Q: Which residue stands out at this binding site?

A: A tryptophan, set among hydrophobic side chains with charged ones nearby. It belongs to the target, a 4'-phosphopantetheinyl transferase superfamily protein from Prevotellaceae.

Q: Here is the target sequence: MLKLQEFIDTDIERLASTMLDNLAANEVRVFLWHHKLSRPDIQKYADICVSAEEKGGLSNICDKRFVEKVSVRVILYKLLGKDVRICYNENGAPYLSNKQYYISISHTDGHFALSFSHRKHGIDIERWNSTAKRVSKMFATEQEVAALVDTRTITDEDEKAFCTIWSAKESIYKSHDLEELSFRDGILLKKDAFSNLIAKVSYKEATFHDTIGYRLLPDCVLTICLPASV

And here is the starting design, an 83-residue minibinder: MKEIIDNVREIIGDSDISSDDRAELNRALDELLERYDALEDEKSKVDRPAVHFYFDVDEAYEDGEPDLRAAIRRAIDKLAAKL

Predicted starting complex, target first:
Amino acid sequence: MLKLQEFIDTDIERLASTMLDNLAANEVRVFLWHHKLSRPDIQKYADICVSAEEKGGLSNICDKRFVEKVSVRVILYKLLGKDVRICYNENGAPYLSNKQYYISISHTDGHFALSFSHRKHGIDIERWNSTAKRVSKMFATEQEVAALVDTRTITDEDEKAFCTIWSAKESIYKSHDLEELSFRDGILLKKDAFSNLIAKVSYKEATFHDTIGYRLLPDCVLTICLPASV
Amino acid sequence: MKEIIDNVREIIGDSDISSDDRAELNRALDELLERYDALEDEKSKVDRPAVHFYFDVDEAYEDGEPDLRAAIRRAIDKLAAKL
């Protein structure tokens, strides 16, 4: 179950630790902050929200990456405080230092998302673009395109449907943390009888069945993947 | 992959990148395509990195990245590390 809470600009000041209360067992709760702050403008948040241990990761990075990292840290700070850090495993996947929740992170074009769940999951946010359609043969089969794009079952706009398929496969990739998972050959997306977006993931000898949530926002798509319990 | 490489060459050609830097970037793209083509049944492991490569270059160009040459070079190096 996807629960999305959105904040624009200074609305982030309303974000409070109680907004993570009563997180259900199969819930993925996503906090999405949209802003256009420059590095100098967001520096005051960095001074307050970033721990001494995390400040080293902000040195020698470009302004775009600085804003991205600080924006996610602001969300975390307001929900869990200063002492909980974001760490990264050997595959680059983020996790909390206290391991209280599973998290996923995604950002695009001034949109910064941090998700929380009791279960391992993935999120992805992609700005609308024509690029996904242009390269769709590298991540989607002709059968998937016919079933999901030509039928307009996701949306009437082809380019947005391709962005959604790409984003869904990204969120699937993040939720499994499987090296070299083939998007085209290893992930089959489809709609079930209730119009839910689902995935069959084939990796080596294993098969997984995932539920995919999505939201078509004005400037981007947000997707989540919550793998089925084994 | 060839379509991605051709699109990136087009971005380079439409930009204000110097002729010497264009030559260097296009040579690096030639090497990427050659290494990709040599990956017979391993191509699927790099298709996701290749799509990310194109997104990165396309975003840098569309967003008016001040140093487009450096952004494209970083994207090339990132993909090369996966091959």

How do they meet?

A: All structures and outcomes here are predicted, not measured. The binder's third helix lays V51, H52 and F55 against that tryptophan, W166, while binder R48 and D58 form salt bridges with target E170 and R134.

Q: The first round mutates the binder with K45->R + R48->E. What happens?

A: Both sit in the third helix. K45 pairs with target E180, and R48 lies against target Y173 and F183 besides bridging to E170. The variant ranks far lower than the start. R45 keeps its salt bridge, but E48, now against target W166 and F183, puts a negative charge beside E170. That repulsion, replacing an attraction, is the likely cause.

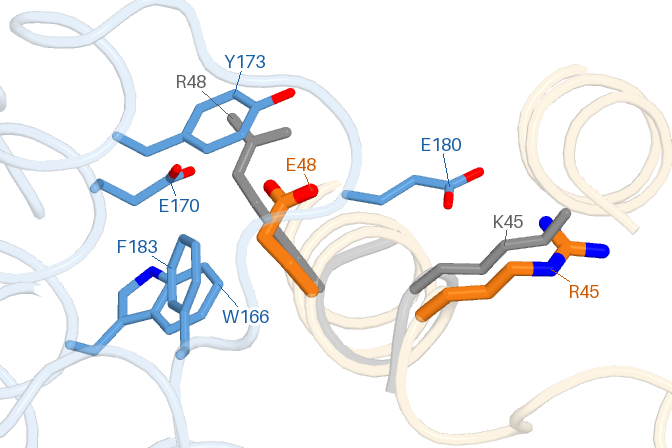
K45->R + R48->E, with old side chains gray, new ones orange, and target W166, E170, Y173, E180 and F183 blue. In every panel, a dashed line is a polar contact in that particular model; the text follows the consensus of the predictions, so the two can differ.

Q: What about N7->Q + D58->P?

A: N7, in the first helix, has no consistent target contact, while D58 hydrogen-bonds to target T131 and pairs with R134. This variant underperforms badly in silico, so the start remains the best design so far. It cannot be placed reliably on the target. Proline removes the carboxylate and probably distorts the binding helix too.

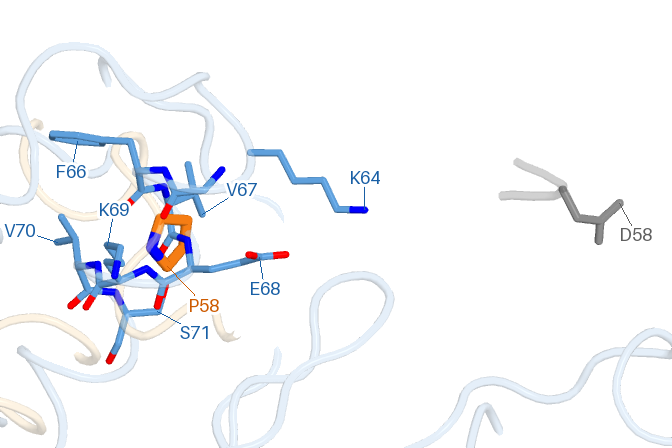
D58->P, with the variant laid onto the earlier design's pose and target K64 through S71 drawn.

Q: And E40->F + Y54->M?

A: E40 is a loop residue without a steady partner on the target. Y54, in the third helix, rests on target T131 and V135 and hydrogen-bonds to R134. The pair ranks higher and becomes the best design so far. M54 keeps the T131 and V135 contacts without the hydrogen bond, binder F55 gains target N129, and F40 stays unengaged. Flexible methionine may fit this surface better, though neither mutation is tested alone.

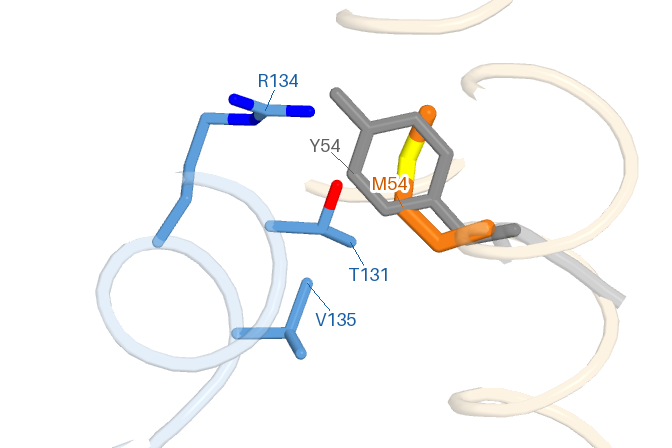
Y54->M beside target T131, R134 and V135.

Q: Building on that, how does M1->Q + M54->N fare?

A: M1, at the binder's tip, only grazes target M138, whereas M54 covers target T131 and V135. The result ranks far lower, and no dependable binding arrangement is predicted. A short, polar asparagine is plausibly a poor cover for V135.

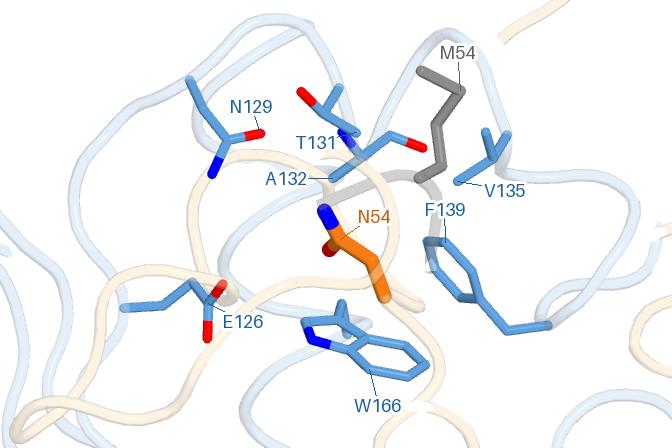
M54->N, with the variant laid onto the earlier design's pose and target residues including T131, V135 and W166.

Q: What comes of R48->T + V51->F?

A: R48 holds target E170, Y173 and F183, and V51 nestles among target V135, M138 and W166. The variant underperforms by a wide margin in silico, with its placement uncertain. Threonine cannot make the salt bridge and phenylalanine may be too large for valine's space, so either could be responsible.

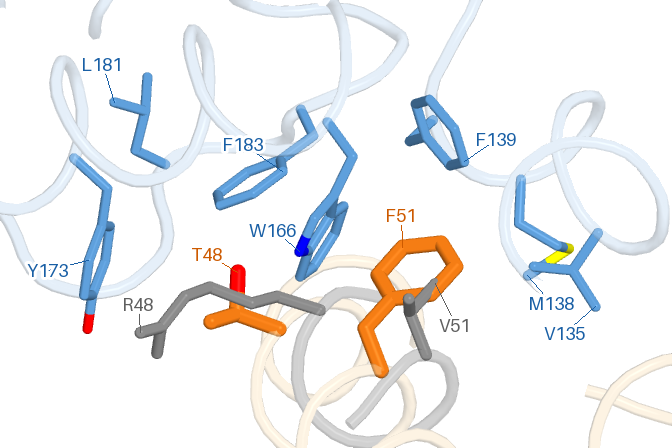
R48->T + V51->F among target residues including M138, W166, Y173 and F183.

Q: How about F55->S + E59->D?

A: On the third helix, F55 spreads over target N129, T131, A132 and W166, and E59 leans on target R127 near the like-charged E126. This design ranks lower. D59 makes a salt bridge with R127, but S55 merely brushes T131. Losing the ring's broad contact probably costs more than the charge pair returns.

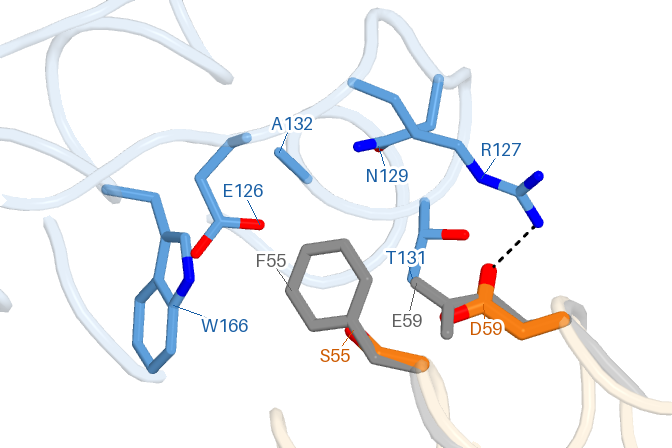
F55->S + E59->D with target E126, R127, N129, T131, A132 and W166.

Q: What does A50->Y + H52->Q do?

A: A50, also on the third helix, just reaches target M138. H52 lies against target W166 and hydrogen-bonds to E170. The combination underperforms in silico. Y50 settles against M138, but Q52 hardly reaches either of histidine's partners. Binder D47 gains hydrogen bonds to target S182 and F183, while binder I4 and K45 lose target V135 and E180. Thinner coverage of W166 may be the cost, though the tyrosine could also shift the binder.

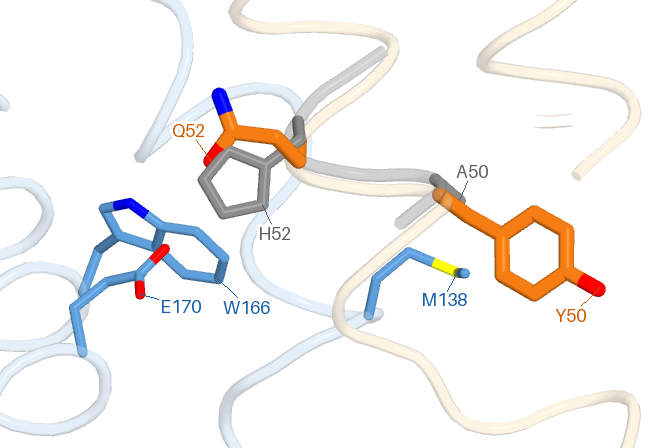
A50->Y + H52->Q near target M138, W166 and E170.

Q: And H52->W + E59->W?

A: H52 again starts on target W166 and E170, and E59 on target R127. The variant ranks about level and is not kept. W52 preserves the W166 contact and the E170 hydrogen bond, W59 rests against R127, and binder E62 loses a salt bridge to that arginine. Both positions seem to have room for a large ring.

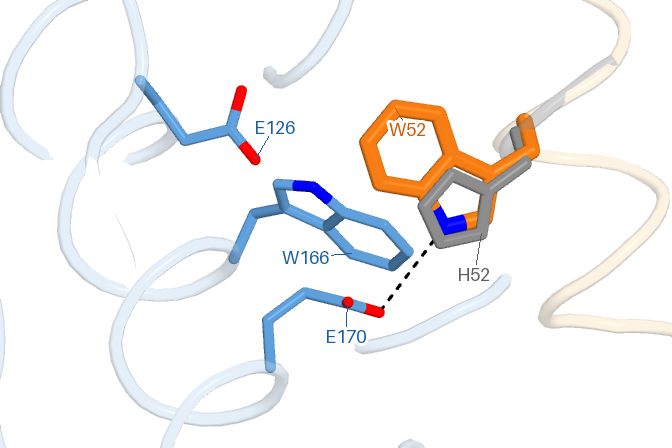
H52->W beside target E126, W166 and E170.

Q: Where does R48->N + F55->Q land?

A: R48 supplies the salt bridge to target E170, and F55 the ring spanning target N129, T131, A132 and W166. The design ranks far lower. Of their target partners, N48 retains only F183 and Q55 only T131. These amides apparently replace neither arginine's reach and charge nor phenylalanine's nonpolar face.

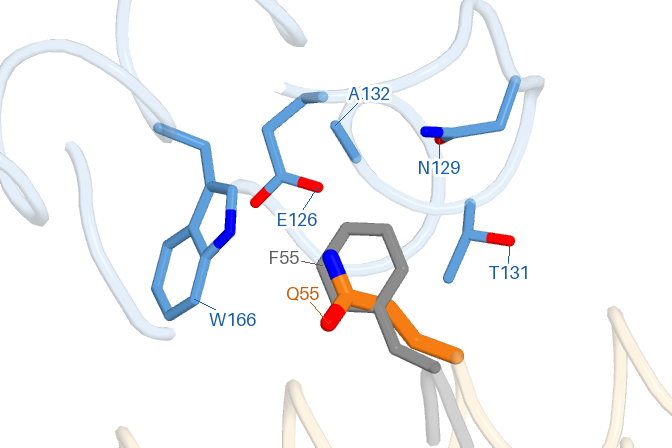
F55->Q with target E126, N129, T131, A132 and W166.

Q: What happens with I4->Y + H52->I?

A: I4, in the first helix, touches target V135 and M138, and H52 contacts target W166 and E170. This variant outperforms the best design so far in silico and takes its place. Y4 keeps the same partners, and I52 stays on W166 without the E170 hydrogen bond. Binder D47 leaves M138 and hydrogen-bonds to target S182 and the F183 backbone. Binder K45 loses its salt bridge to target E180, and binder M54 its contact with target T131. Better nonpolar packing or the new D47 bonds may explain the gain, which cannot be assigned to one mutation.

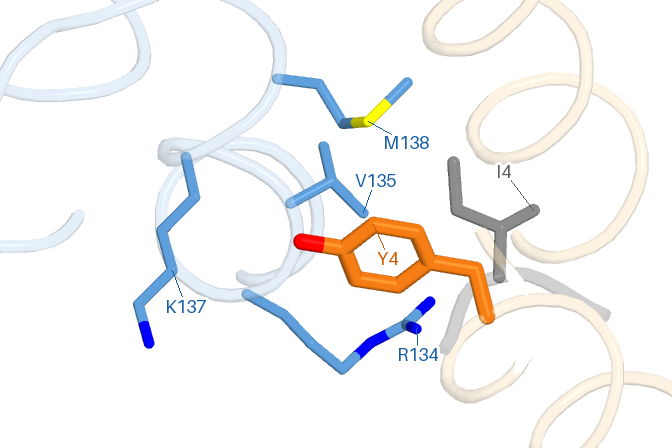
I4->Y alongside target R134, V135, K137 and M138.

Q: From that design, what does N7->Q + I17->L give?

A: N7 only skims target R134, and I17 sits in a loop with no lasting target contact. The ranking is essentially unchanged, and neither mutation is carried forward. The longer Q7 lies along R134 and hydrogen-bonds to it, but such a bond may gain little over bonding to water.

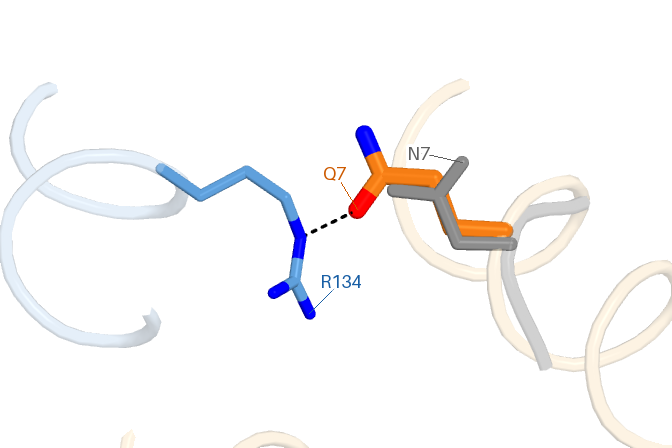
N7->Q next to target R134.

Q: And D47->A + E59->A?

A: D47, on the third helix, now hydrogen-bonds to target S182 and the backbone of F183 and R184, while E59 rests on target R127. The double alanine underperforms in silico. A47 has only a glancing contact with target M138, as A59 does with R127. The lost hydrogen bonds to the target loop are the likelier cause, although position 59 may contribute.

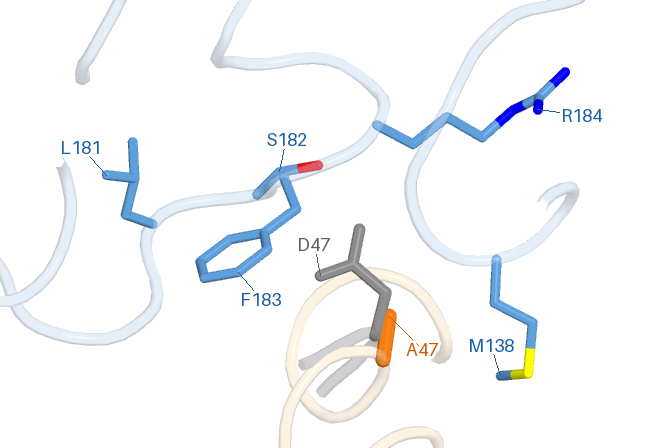
D47->A with target M138 and L181 through R184.

Q: What about D47->E + I52->L?

A: D47 grips that same loop, and I52 sits against target W166. The pair ranks lower. L52 still meets W166, and E47 keeps a hydrogen bond to target S182, but it loses the backbone bonds and approaches the negative target D185. The extra methylene probably carries the carboxylate past its best position.

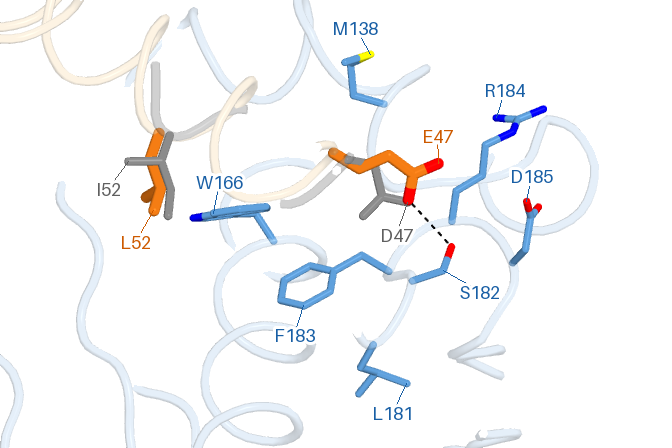
D47->E + I52->L with target residues including W166, S182, F183, R184 and D185.

Q: How does V51->I + M54->S turn out?

A: V51 now fits among target M138, F139 and W166, and M54 covers target V135. The variant underperforms heavily in silico. I51 keeps valine's partners, but S54 scarcely reaches target T131, R134 and V135. Binder D47 loses its bonds to target S182 and F183, while binder N7 moves against R134. Serine probably leaves V135 poorly covered, and the larger isoleucine may nudge the helix.

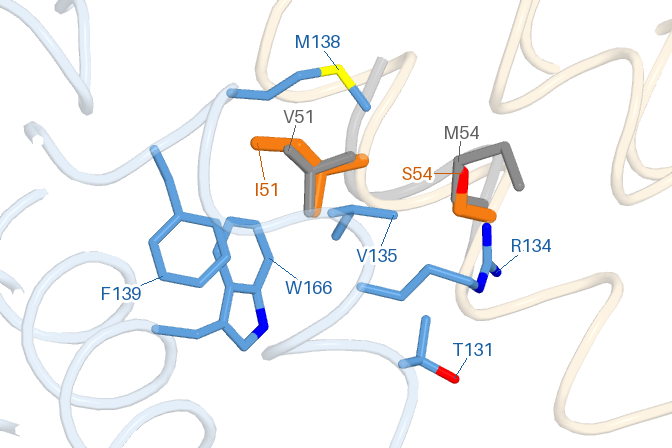
V51->I + M54->S among target T131, R134, V135, M138, F139 and W166.

Q: What follows from V51->F + I52->A?

A: Both original residues touch target W166, with V51 also meeting target M138 and F139. The design ranks far lower, and the prediction gives no trustworthy placement. Both rounds with phenylalanine at 51 end this way, which suggests crowding, though each also shortens another contact residue.

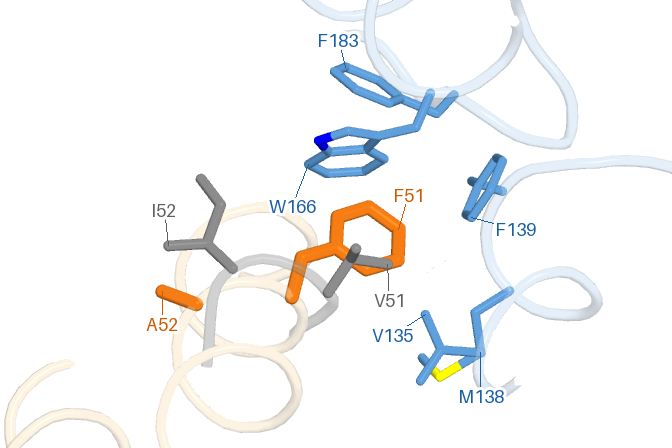
V51->F + I52->A with target V135, M138, F139, W166 and F183.

Q: And K45->Y + D47->L?

A: K45 leans on target E180, and D47 bonds to the target loop from S182 to R184. This variant ranks far below the best design so far. Y45 still touches E180, but L47 lies against target M138 instead of the loop. Leucine's side chain cannot accept hydrogen bonds, a likely cause, and removing the positive charge near E180 may add to the loss.

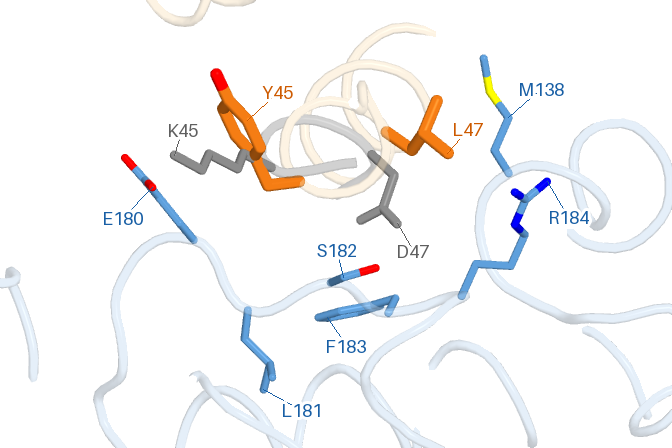
K45->Y + D47->L with target M138 and E180 through R184.

Q: Which design is best overall?

A: The one carrying E40->F + Y54->M and I4->Y + H52->I. It ranks far higher than the start, and its interface is predicted with confidence. Its sequence is: MKEYIDNVREIIGDSDISSDDRAELNRALDELLERYDALFDEKSKVDRPAVIFMFDVDEAYEDGEPDLRAAIRRAIDKLAAKL

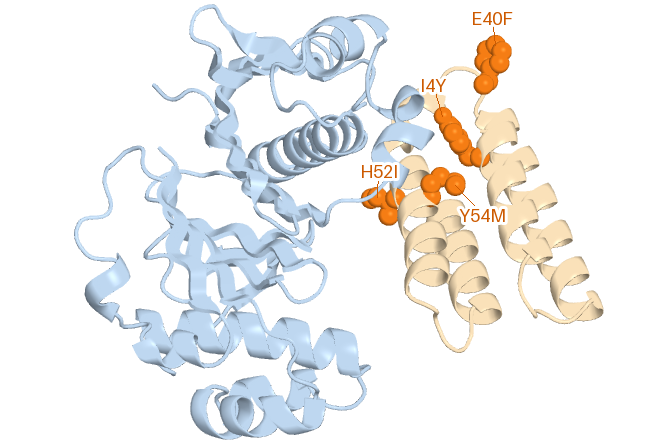
The whole final complex, with the target pale blue, the binder pale orange and side chains that differ from the start as orange spheres.

Q: So what does this target want from a binder?

A: The predictions favor a helix with a nonpolar face over target V135, M138, F139 and W166. On the binder, that means a compact valine at 51, isoleucine at 52, methionine at 54 and phenylalanine at 55, with tyrosine at 4 alongside. Around that face they favor matched polar groups: binder R48 for target E170, binder D47 for the target loop at S182 to R184, binder D58 for target T131 and R134, and binder D63 for target R127. Binder positions 7 and 59 appear more tolerant.

Because the mutations come in pairs, each preference is an inference. The predictions argue against a bulky ring at binder position 51, small or polar replacements at 54 and 55, an acidic or short residue at 48, lengthening or removing the carboxylate at 47, and proline within the binding helix.